# Substitutions in a minibinder against a Cytophagales response regulator

The target is a two-component response regulator from Cytophagales, or possibly one domain of it. Its binding site is a largely helical surface bordered by loops.

Target sequence: MKAKLKKILLVDDDPISNYVTEELIREKGICQNIITVTDGKQALNFLQQDRDETSTEAGCILILLDLNMPVMDGFEFMEELEARQLHERVKVAVLTSSDNHKDISQAQQFGFTAYLQKPLVVEEVSSLVDQCFTA

Starting minibinder, 82 residues: NLEDEMEELREMLRDGGGREEIIRAFYEFYREVRRLIRERRRRRDDDEALRELEEYLDELEEIVEQLRRIFRRRRRRRRRRQ

Co-folded model of the target and the binder:
Amino acid sequence: MKAKLKKILLVDDDPISNYVTEELIREKGICQNIITVTDGKQALNFLQQDRDETSTEAGCILILLDLNMPVMDGFEFMEELEARQLHERVKVAVLTSSDNHKDISQAQQFGFTAYLQKPLVVEEVSSLVDQCFTA
Amino acid sequence: NLEDEMEELREMLRDGGGREEIIRAFYEFYREVRRLIRERRRRRDDDEALRELEEYLDELEEIVEQLRRIFRRRRRRRRRRQ
């Protein structure tokens, strides 16, 4: 059973990319509760804190994730999500540049919900939200 | 060329074009400048051209701050819908 989307978490080491993505999402009204972080550890900390502050265990958070980050890359992040039992709270889509062909091929093995390119085509996020979350 | 693209972006900011149009134009130019910088650093090309690109990047980063101020004011306006 699908959860209602409550938050979008943007994970990208480039703050300008985060800002652009956030503004595009807000302009279309997809979600008003948008959080940005610049590495996978910050993302994990946010998710743990959010779990502690809410009683919801259903997947109500959409993560738009850049795979190429220092500190903790996107694949390490997915492994940590599962290890911390946070994977059930989230749906994770890759948001990356088109010149990351090697990462896209590798990412197919991790079961990401979707693969999106920068700059964000907001209709793709709208479609993903309709597909993965309830109204 | 790059200077023409930068001037078009400056005009969009002055004339108040569509918010999404400005953001997309800004980001496409930002990506191109960053790509060119990365390529020249890898090849160790002419320092003057690299410096010019870095100046464009600096201006683009200042434009982000302008966009934040503009969009913050728009959100305040929408909140007062009575």
């Amino acid at each position: 059973m699908k959860a209602k989307l409550k938050k979008i978490l943007l994970v990208d080491d480039d703050p300008i990319s985060n800002y652009v993505t956030e503004e595009l999402i807000r302009e279309k009204g997809i979600c008003q509760n948008i959080i940005t972080v610049t590495d996978g550890k910050q993302a994990l900390n946010f998710l743990q804190q959010d779990r502690d502050e809410t009683s919801t265990e259903a997947g109500c958070i959409l993560i738009l994730l850049d795979l190429n980050m220092p500190v903790m890359d996107g694949f390490e992040f997915m492994e940590e999500l599962e290890a911390r039992q946070l994977h059930e709270r989230v749906k994770v889509a890759v948001l990356t540049s088109s010149d990351n062909h090697k990462d896209i091929s590798q990412a197919q093995q991790f079961g990401f919900t979707a693969y999106l390119q920068k700059p964000l085509v907001v209709e793709e996020v709208s479609s993903l939200v309709d597909q993965c979350f309830t109204a | 060329n790059l200077e023409d693209e930068m001037e078009e972006l400056r005009e969009m900011l002055r004339d108040g074009g569509g918010r999404e149009e400005i953001i997309r134009a800004f980001y496409e130019f930002y990506r191109e400048v960053r790509r060119l910088i990365r390529e020249r650093r890898r090849r160790r090309d002419d320092d003057e051209a690299l410096r010019e690109l870095e100046e464009y990047l600096d201006e683009l980063e200042e434009i982000v701050e302008q966009l934040r101020r503009i969009f913050r004011r728009r959100r305040r306006r929408r909140r007062r819908r009575q």

Target residues Ile16, Tyr19, Val20 and Leu24 form a hydrophobic patch, flanked by acidic Asp14, Glu23 and Glu27 and a loop carrying Lys118, Pro119 and Leu120. The binder meets this site with helices 2 and 3. All structures and binding outcomes here are computed, not measured. Every substitution is in the binder, and each mutant is made from and compared with the incumbent, the best design so far.

## The contact faces of helices 2 and 3

The first mutant combines Tyr30Val, Val64Leu, Arg68Phe and Arg75Tyr. Its predicted hold on the target is far looser. The model cannot place it reliably, so its contacts are unknown. Valine cannot make binder Tyr30's hydrogen bond to target Asp14, nor tyrosine binder Arg75's salt bridge to target Glu23, and either loss may contribute.

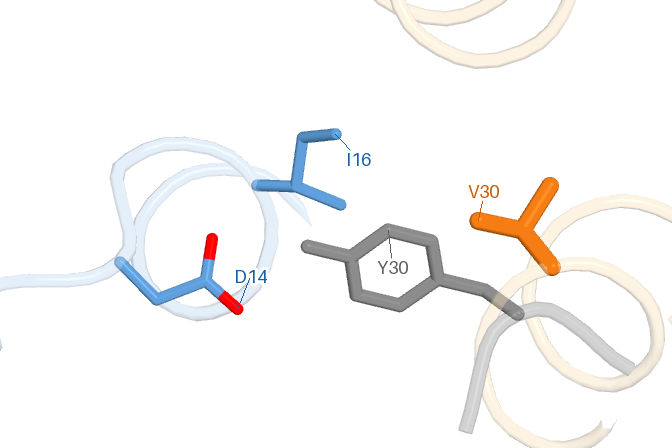
Tyr30Val, overlaid on the earlier pose near target Asp14 and Ile16, with the old side chain gray, the new one orange and target residues blue. These views use one predicted model apiece and draw its polar contacts as dashes; the text follows the consensus of the predictions, so the two can differ.

According to the structural model, Glu20Leu, Tyr27His, Arg68Met and Phe71Lys together greatly decrease binding. No dependable binding orientation emerges. In the incumbent, binder Tyr27 lies against target Ser17, Val20, Lys118 and Pro119, and binder Phe71 against target Glu23, so several packing contacts are at risk together.

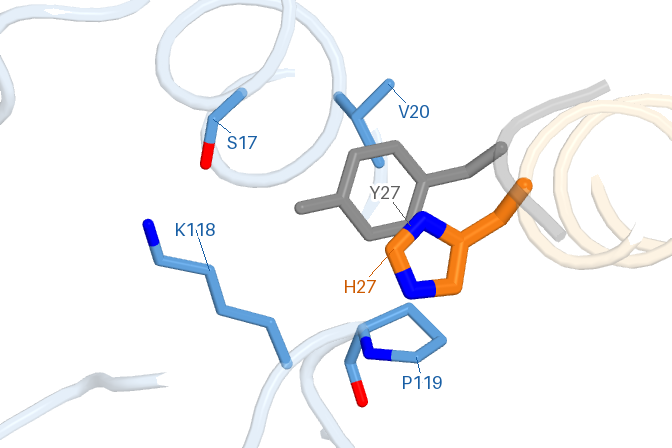
Tyr27His, overlaid on the earlier pose, with target Ser17, Val20, Lys118 and Pro119.

If Arg19Glu, Phe26Met, Tyr27Ile and Arg38Ser are introduced, the incumbent is expected to remain the better binder. Binder position 19 exchanges salt bridges with target Glu23 and Glu27 for a probably repulsive approach to Glu23. The binder shifts, with Met26 meeting target Tyr19 and Val20, and Ile27 meeting target Val20 and Leu24 but no longer the loop.

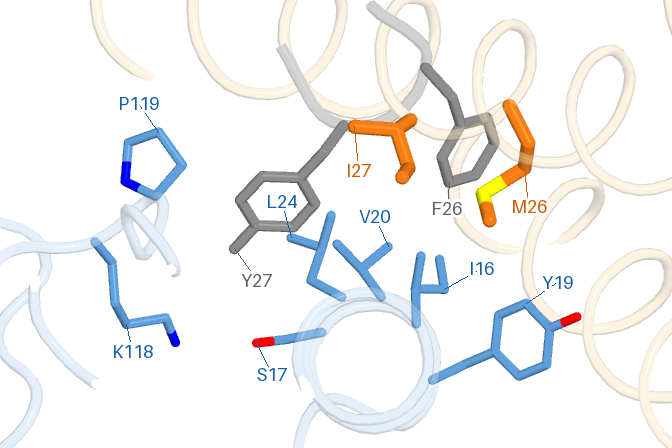
Tyr27Ile and Phe26Met among target Ile16, Tyr19, Val20, Leu24 and Pro119.

Assuming the binder acquires Glu20Lys, Glu28Ala, Val64His and Phe71Tyr, the complex is predicted to be far less stable. Its geometry is uncertain. Polar histidine may suit target Ile16 and Tyr19 less well than binder Val64 does, but its effect is not isolated.

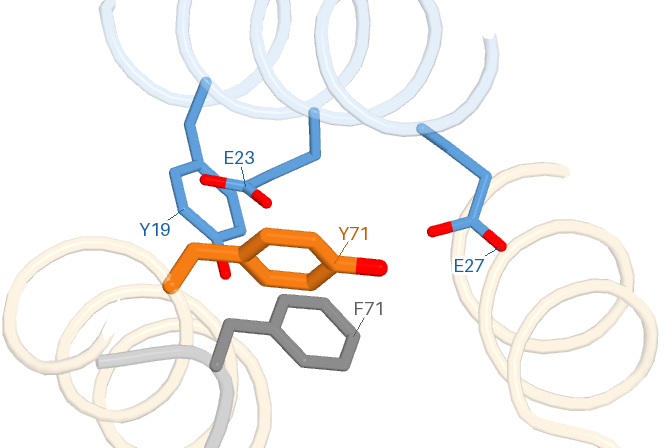
Phe71Tyr, superposed on the earlier pose, with target Tyr19, Glu23 and Glu27.

Per the model, binding after Tyr30Arg alone moves sharply downward. Binder Tyr30 hydrogen-bonds to target Asp14 and rests against both Asp14 and Ile16, whereas the mutant cannot be positioned with confidence. A complementary charge apparently does not replace the ring and its hydroxyl.

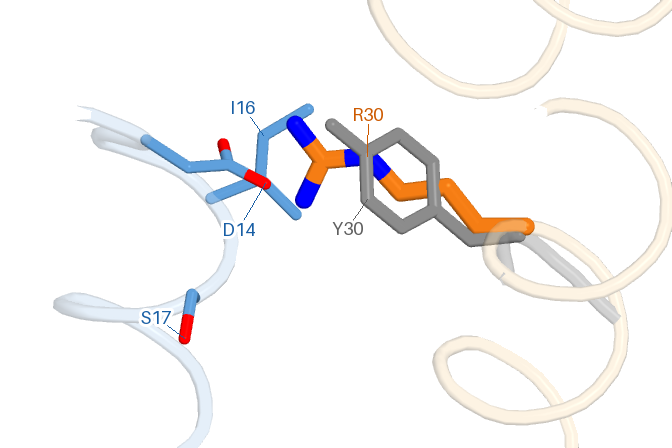
Tyr30Arg, superposed on the earlier pose, with target Asp14, Ile16 and Ser17.

With Phe71Tyr alone, the binder is predicted to grip the target about the same. Phenylalanine lies against target Glu23, while tyrosine only grazes target Tyr19 and Glu23. By itself, this substitution does not account for the decline of the earlier mutant containing it. The starting design remains the incumbent.

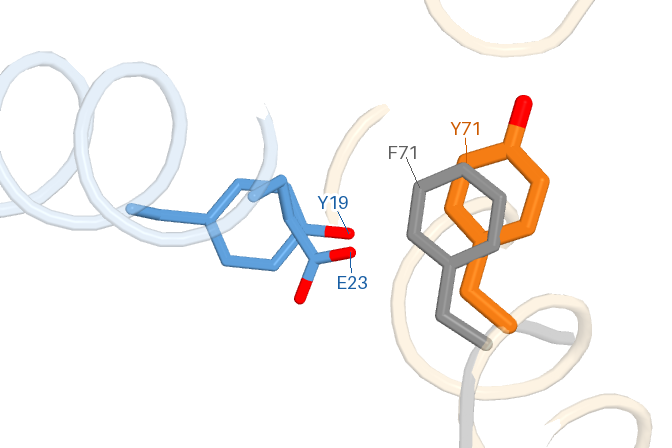
Phe71Tyr beside target Tyr19 and Glu23.

## The target's Lys118 loop and Tyr19

The next substitution is Arg31Glu, and the predicted hold on the target is far tighter. Arginine hydrogen-bonds to the backbone of target Lys118; glutamate instead bonds to target Ser17 and fits against Lys118 and Pro119. Binder Arg24 trades its bond to the target Leu120 backbone for a salt bridge with target Glu123, and binder Tyr27 gains a hydrogen bond to target Thr21. This rearrangement seems to outweigh the new acid's proximity to target Asp14. Arg31Glu is carried forward.

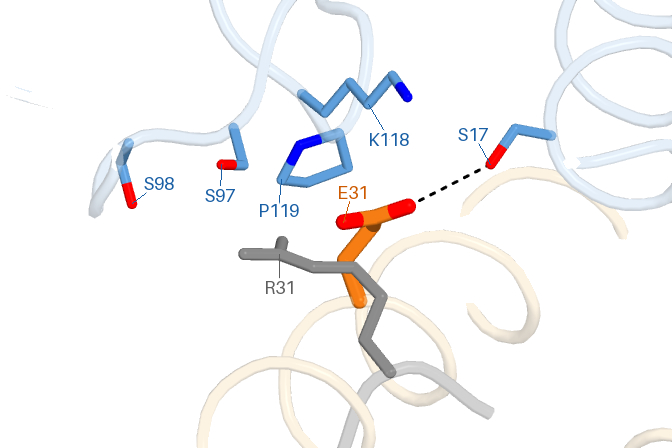
Arg31Glu with target Ser17, Ser97, Ser98, Lys118 and Pro119.

According to the model, Val64Phe decreases binding. The ring keeps valine's contacts with target Ile16 and Tyr19 and adds Val20. However, binder Glu61 leaves target Ile16, and the backbones of binder Leu67 and Arg68 lose hydrogen bonds to target Tyr19. The added bulk may disturb how helix 3 sits.

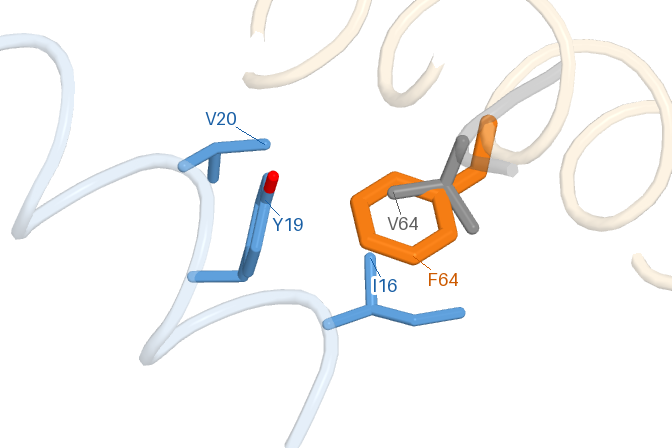
Val64Phe against target Ile16, Tyr19 and Val20.

If Arg68Asn is made, the incumbent is predicted to be much the better binder. Asparagine still touches target Tyr19, but the backbone hydrogen bond to it disappears, as does the salt bridge from binder Arg24 to target Glu123. Arginine's long chain may support the tyrosine ring better and so steady the wider interface.

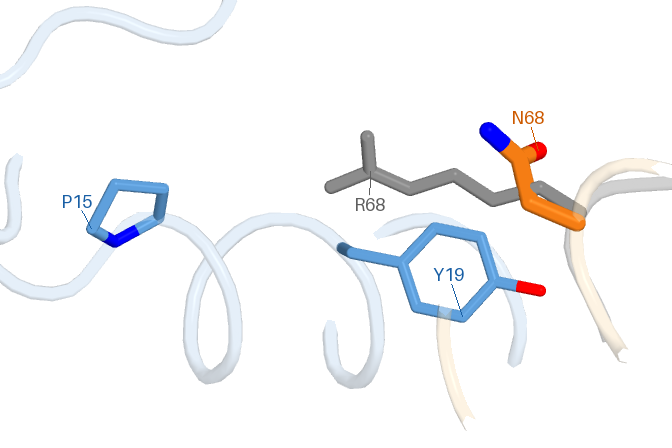
Arg68Asn beside target Pro15 and Tyr19.

Should the binder acquire Glu31Ser, Arg34Ile, Phe71Leu and Arg75Glu, the modelled complex is far less stable. Binder Ser31 still touches target Pro119 but lacks the bond to target Ser17, and binder Leu71 keeps contact with target Glu23. Binder positions 34 and 75 lose their salt bridges to target Asp14 and Glu23, respectively. The combined polar losses are a plausible cause.

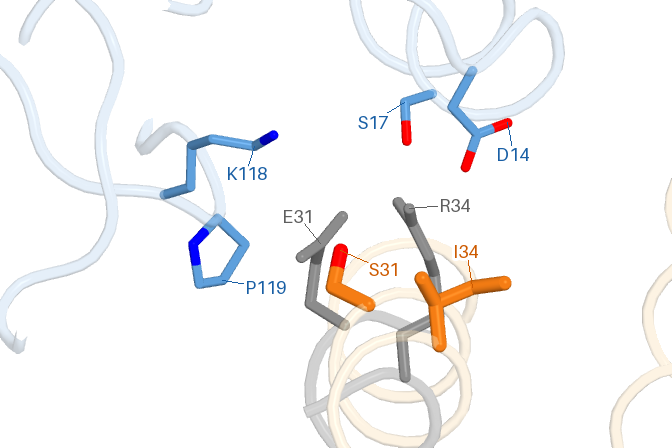
Glu31Ser and Arg34Ile with target Asp14, Ser17, Lys118 and Pro119.

Predicted binding after Glu39Arg moves neither up nor down. Neither side chain contacts the target consistently. The binder's backbone bonds to target Tyr19 and the bridge from binder Arg78 to target Glu27 disappear at no evident cost, suggesting that they are not decisive alone. The substitution is not kept.

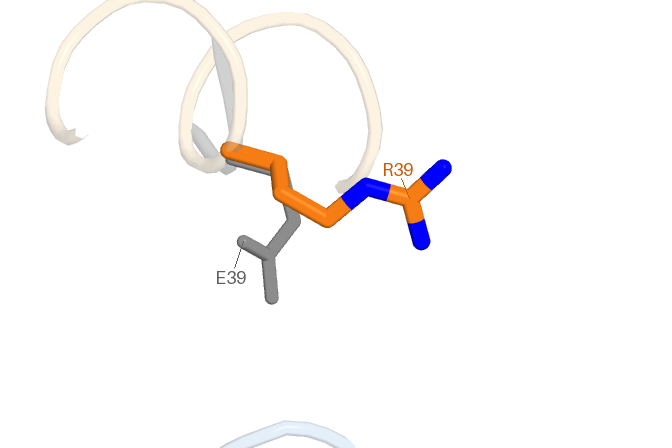
Glu39Arg, with no target residue near enough to draw.

With Glu28Asp, the binder is expected to grip the target worse. Both side chains touch target Pro119, and the only contact lost, binder Arg78 to target Glu27, was dispensable in the preceding mutant. The contacts do not explain this decline.

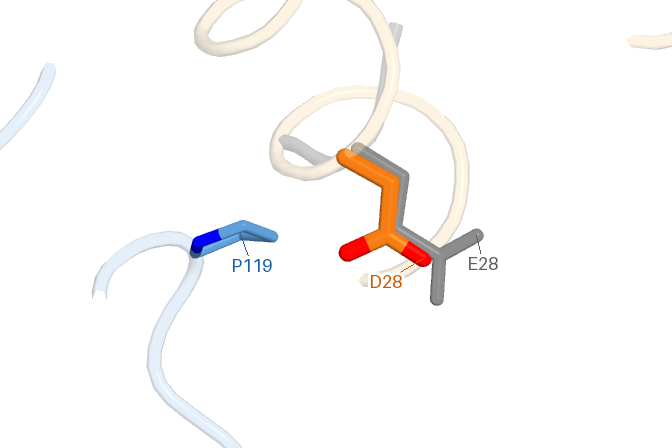
Glu28Asp beside target Pro119.

## The target's Leu24 patch and the interface margins

Another mutant combines Gly18Ser, Glu20Leu, Ile23Leu and Tyr27Asn. Its predicted hold is tighter. Binder Leu23 lies along target Glu23, Leu24 and Glu27, where isoleucine met Val20 and Leu24. Binder Asn27 keeps contact with target Val20 and Leu24 but gives up the loop and Thr21. Binder position 20 loses both a salt bridge to target Lys28 and a likely repulsion from target Glu123, while binder Ser18 stays off the interface.

Binder Glu31 also no longer sits close to target Asp14. Reduced repulsion may therefore help, though no single substitution can be credited. All four are carried forward.

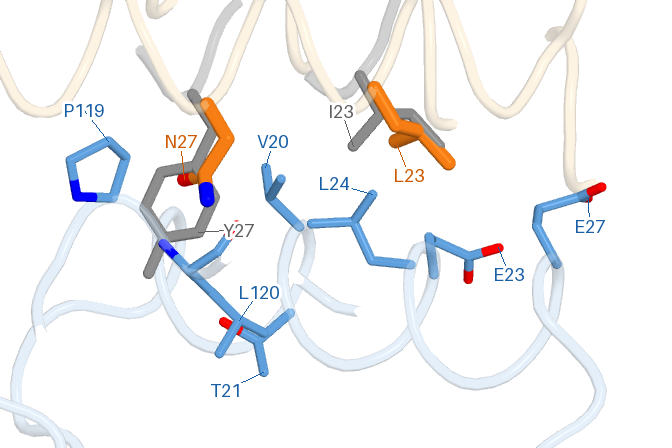
Tyr27Asn and Ile23Leu with target Val20, Thr21, Glu23, Leu24, Glu27, Pro119 and Leu120.

According to the model, Glu39Arg on this new incumbent leaves binding essentially unaffected. The position again makes no lasting target contact, which probably explains why either charge is tolerated. The binder keeps Glu39.

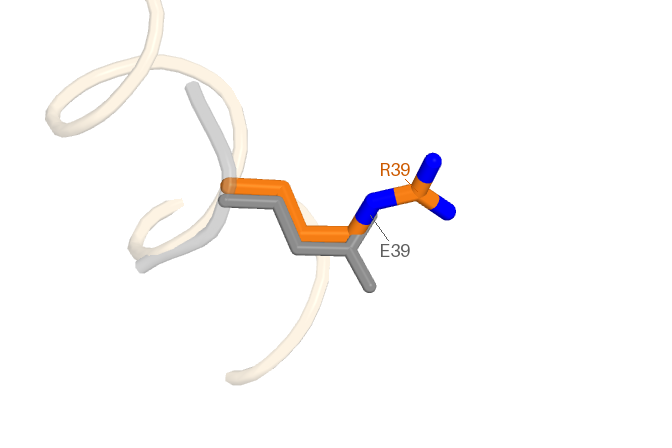
Glu39Arg, with no target residue in drawing range.

If Arg74Leu is introduced, the mutant is predicted to roughly match the incumbent, and it is not retained. Neither residue engages the target steadily. The backbone bond from binder Arg68 to target Tyr19 again disappears without apparent penalty.

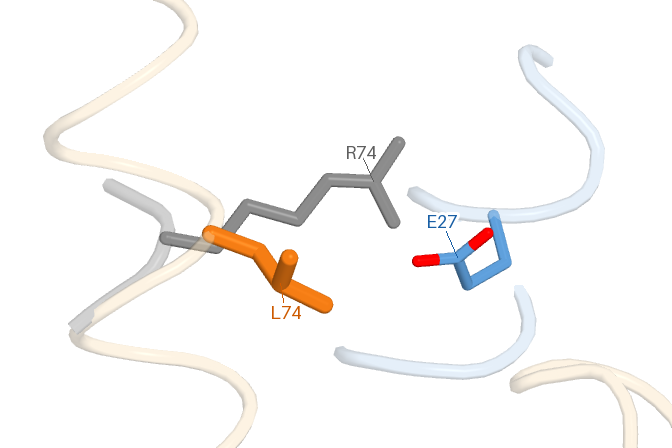
Arg74Leu with target Glu27.

Assuming the binder acquires Leu23Ala, Tyr30Arg, Arg68Leu and Arg75Lys, the computed complex is far less stable. The binder shifts, bringing its Ala23 onto target Tyr19 and its Leu68 onto target Pro15 and Ile16. Binder Lys75 lacks the former bridge to target Glu23. Binder Arg30 forms a salt bridge with target Asp14 but loses the packing against Ile16, consistent with the earlier inference that charge cannot replace this tyrosine.

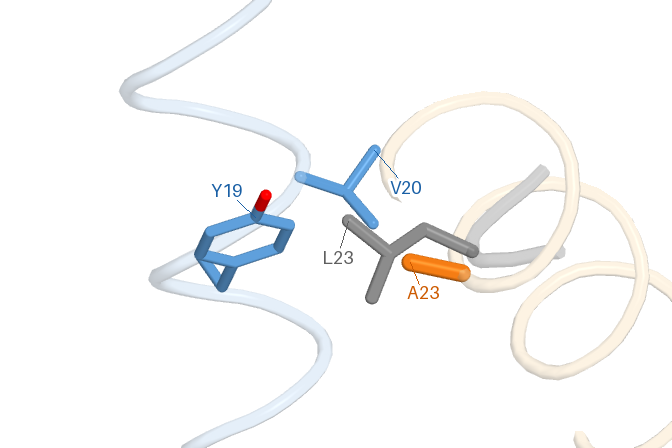
Leu23Ala near target Tyr19 and Val20, with the old binder overlaid on the new pose.

Per the model, binding after Arg19Lys, Leu23Lys, Glu28Gln and Leu67Lys falls steeply. Binder Lys23 gains salt bridges to target Glu23 and Glu27, and binder Gln28 still meets target Pro119. However, binder Lys19 merely brushes target Glu27 where arginine formed a bridge, and binder Lys67 scarcely reaches target Tyr19. Stripping water from lysines beside the hydrophobic patch may cost more than the new bridges return.

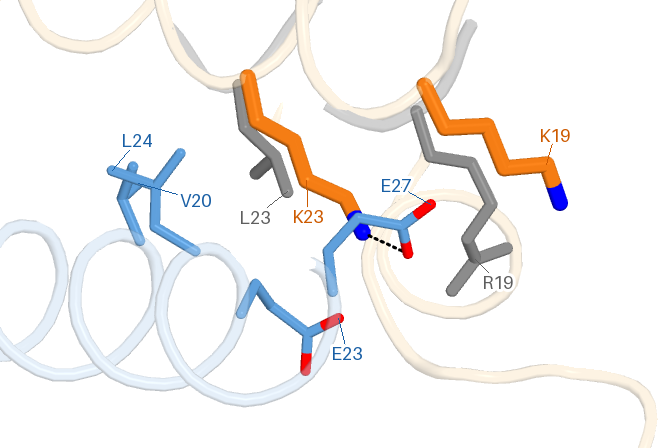
Leu23Lys and Arg19Lys with target Val20, Glu23, Leu24 and Glu27.

With Leu20Asn, Asn27Ile, Glu31Tyr and Val64Phe, the predicted grip is worse. Binder Tyr31 keeps the hydrogen bond to target Ser17 and adds one to target Asp12, but binder Arg34 loses its own bond to that serine. Binder Ile27 exchanges target Leu24 for Pro119, and binder position 20 stays marginal. Val64Phe, unfavorable alone, again reaches target Val20 and may contribute.

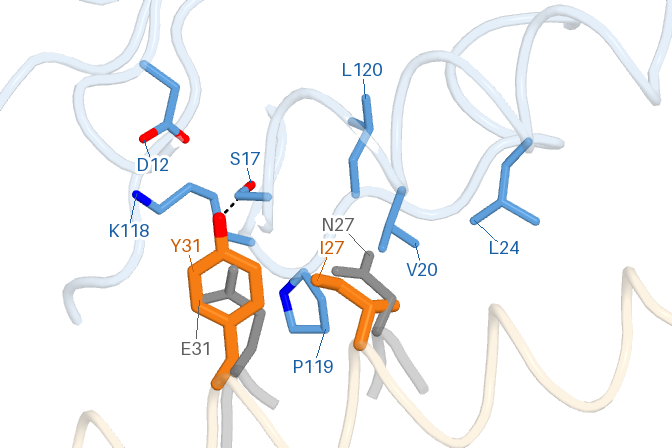
Glu31Tyr and Asn27Ile with target Asp12, Ser17, Val20, Leu24, Lys118 and Pro119.

The substitution Leu36Gly leaves the predicted hold neither tighter nor looser. Neither residue has a persistent target contact. Glycine generally destabilizes helices, but no binding cost is apparent here. The incumbent is unchanged.

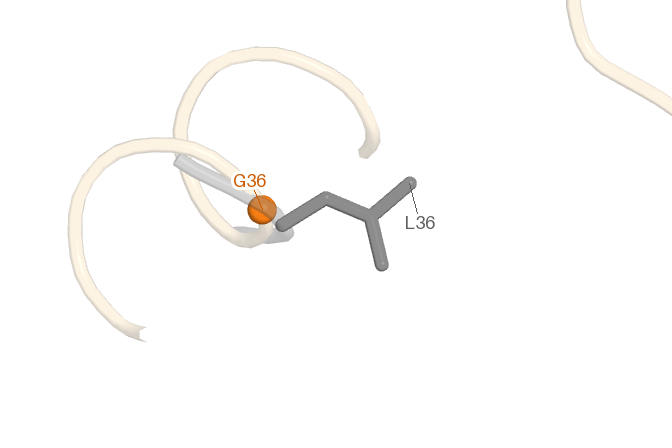
Leu36Gly, with no target residue close enough to show.

## The complete interface

The best design carries Gly18Ser, Glu20Leu, Ile23Leu, Tyr27Asn and Arg31Glu. It is predicted to bind far better than the starting design, and its interface is modelled with confidence.

Final sequence: NLEDEMEELREMLRDGGSRLEILRAFNEFYEEVRRLIRERRRRRDDDEALRELEEYLDELEEIVEQLRRIFRRRRRRRRRRQ

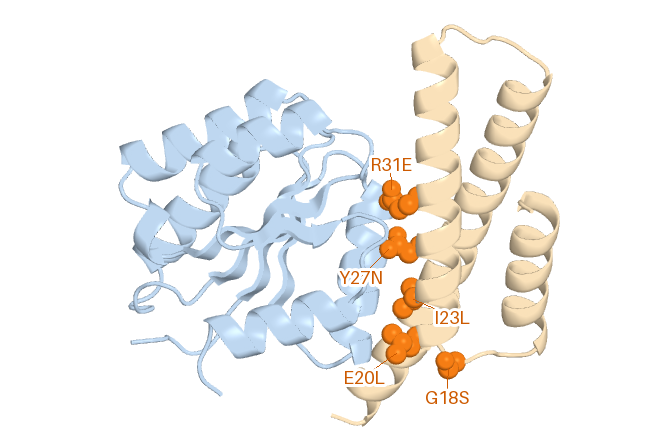
The final complex, with the target pale blue, the binder pale orange and side chains that differ from the start as orange spheres.

The predictions favor a largely nonpolar center over target Ile16, Tyr19, Val20 and Leu24. The binder supplies it with leucine at 23, phenylalanine at 26, a compact valine at 64 and the long chain of Arg68. Binder position 27 need not be aromatic, since asparagine serves alongside its accompanying substitutions, and position 71 accepts phenylalanine or tyrosine.

Single substitutions give the clearest support to binder Tyr30, which combines packing with a hydrogen bond to target Asp14, and binder Glu31, which bonds to target Ser17 beside the Lys118 loop. At binder position 28, glutamate is preferred to aspartate. Around the edge, binder arginines 19, 24, 34 and 75 pair with target Glu27, Glu123, Asp14 and Glu23, respectively, and binder arginines 38 and 42 with target Asp99, although none of these arginines is tested alone.

The predictions argue against arginine at binder position 30 or 31, phenylalanine at 64 and asparagine at 68. Combined substitutions also suggest avoiding acids opposite target Glu23 and lysines beside the hydrophobic patch. The changes tried at binder positions 36, 39 and 74, which lack steady target contacts, offer no predicted gain.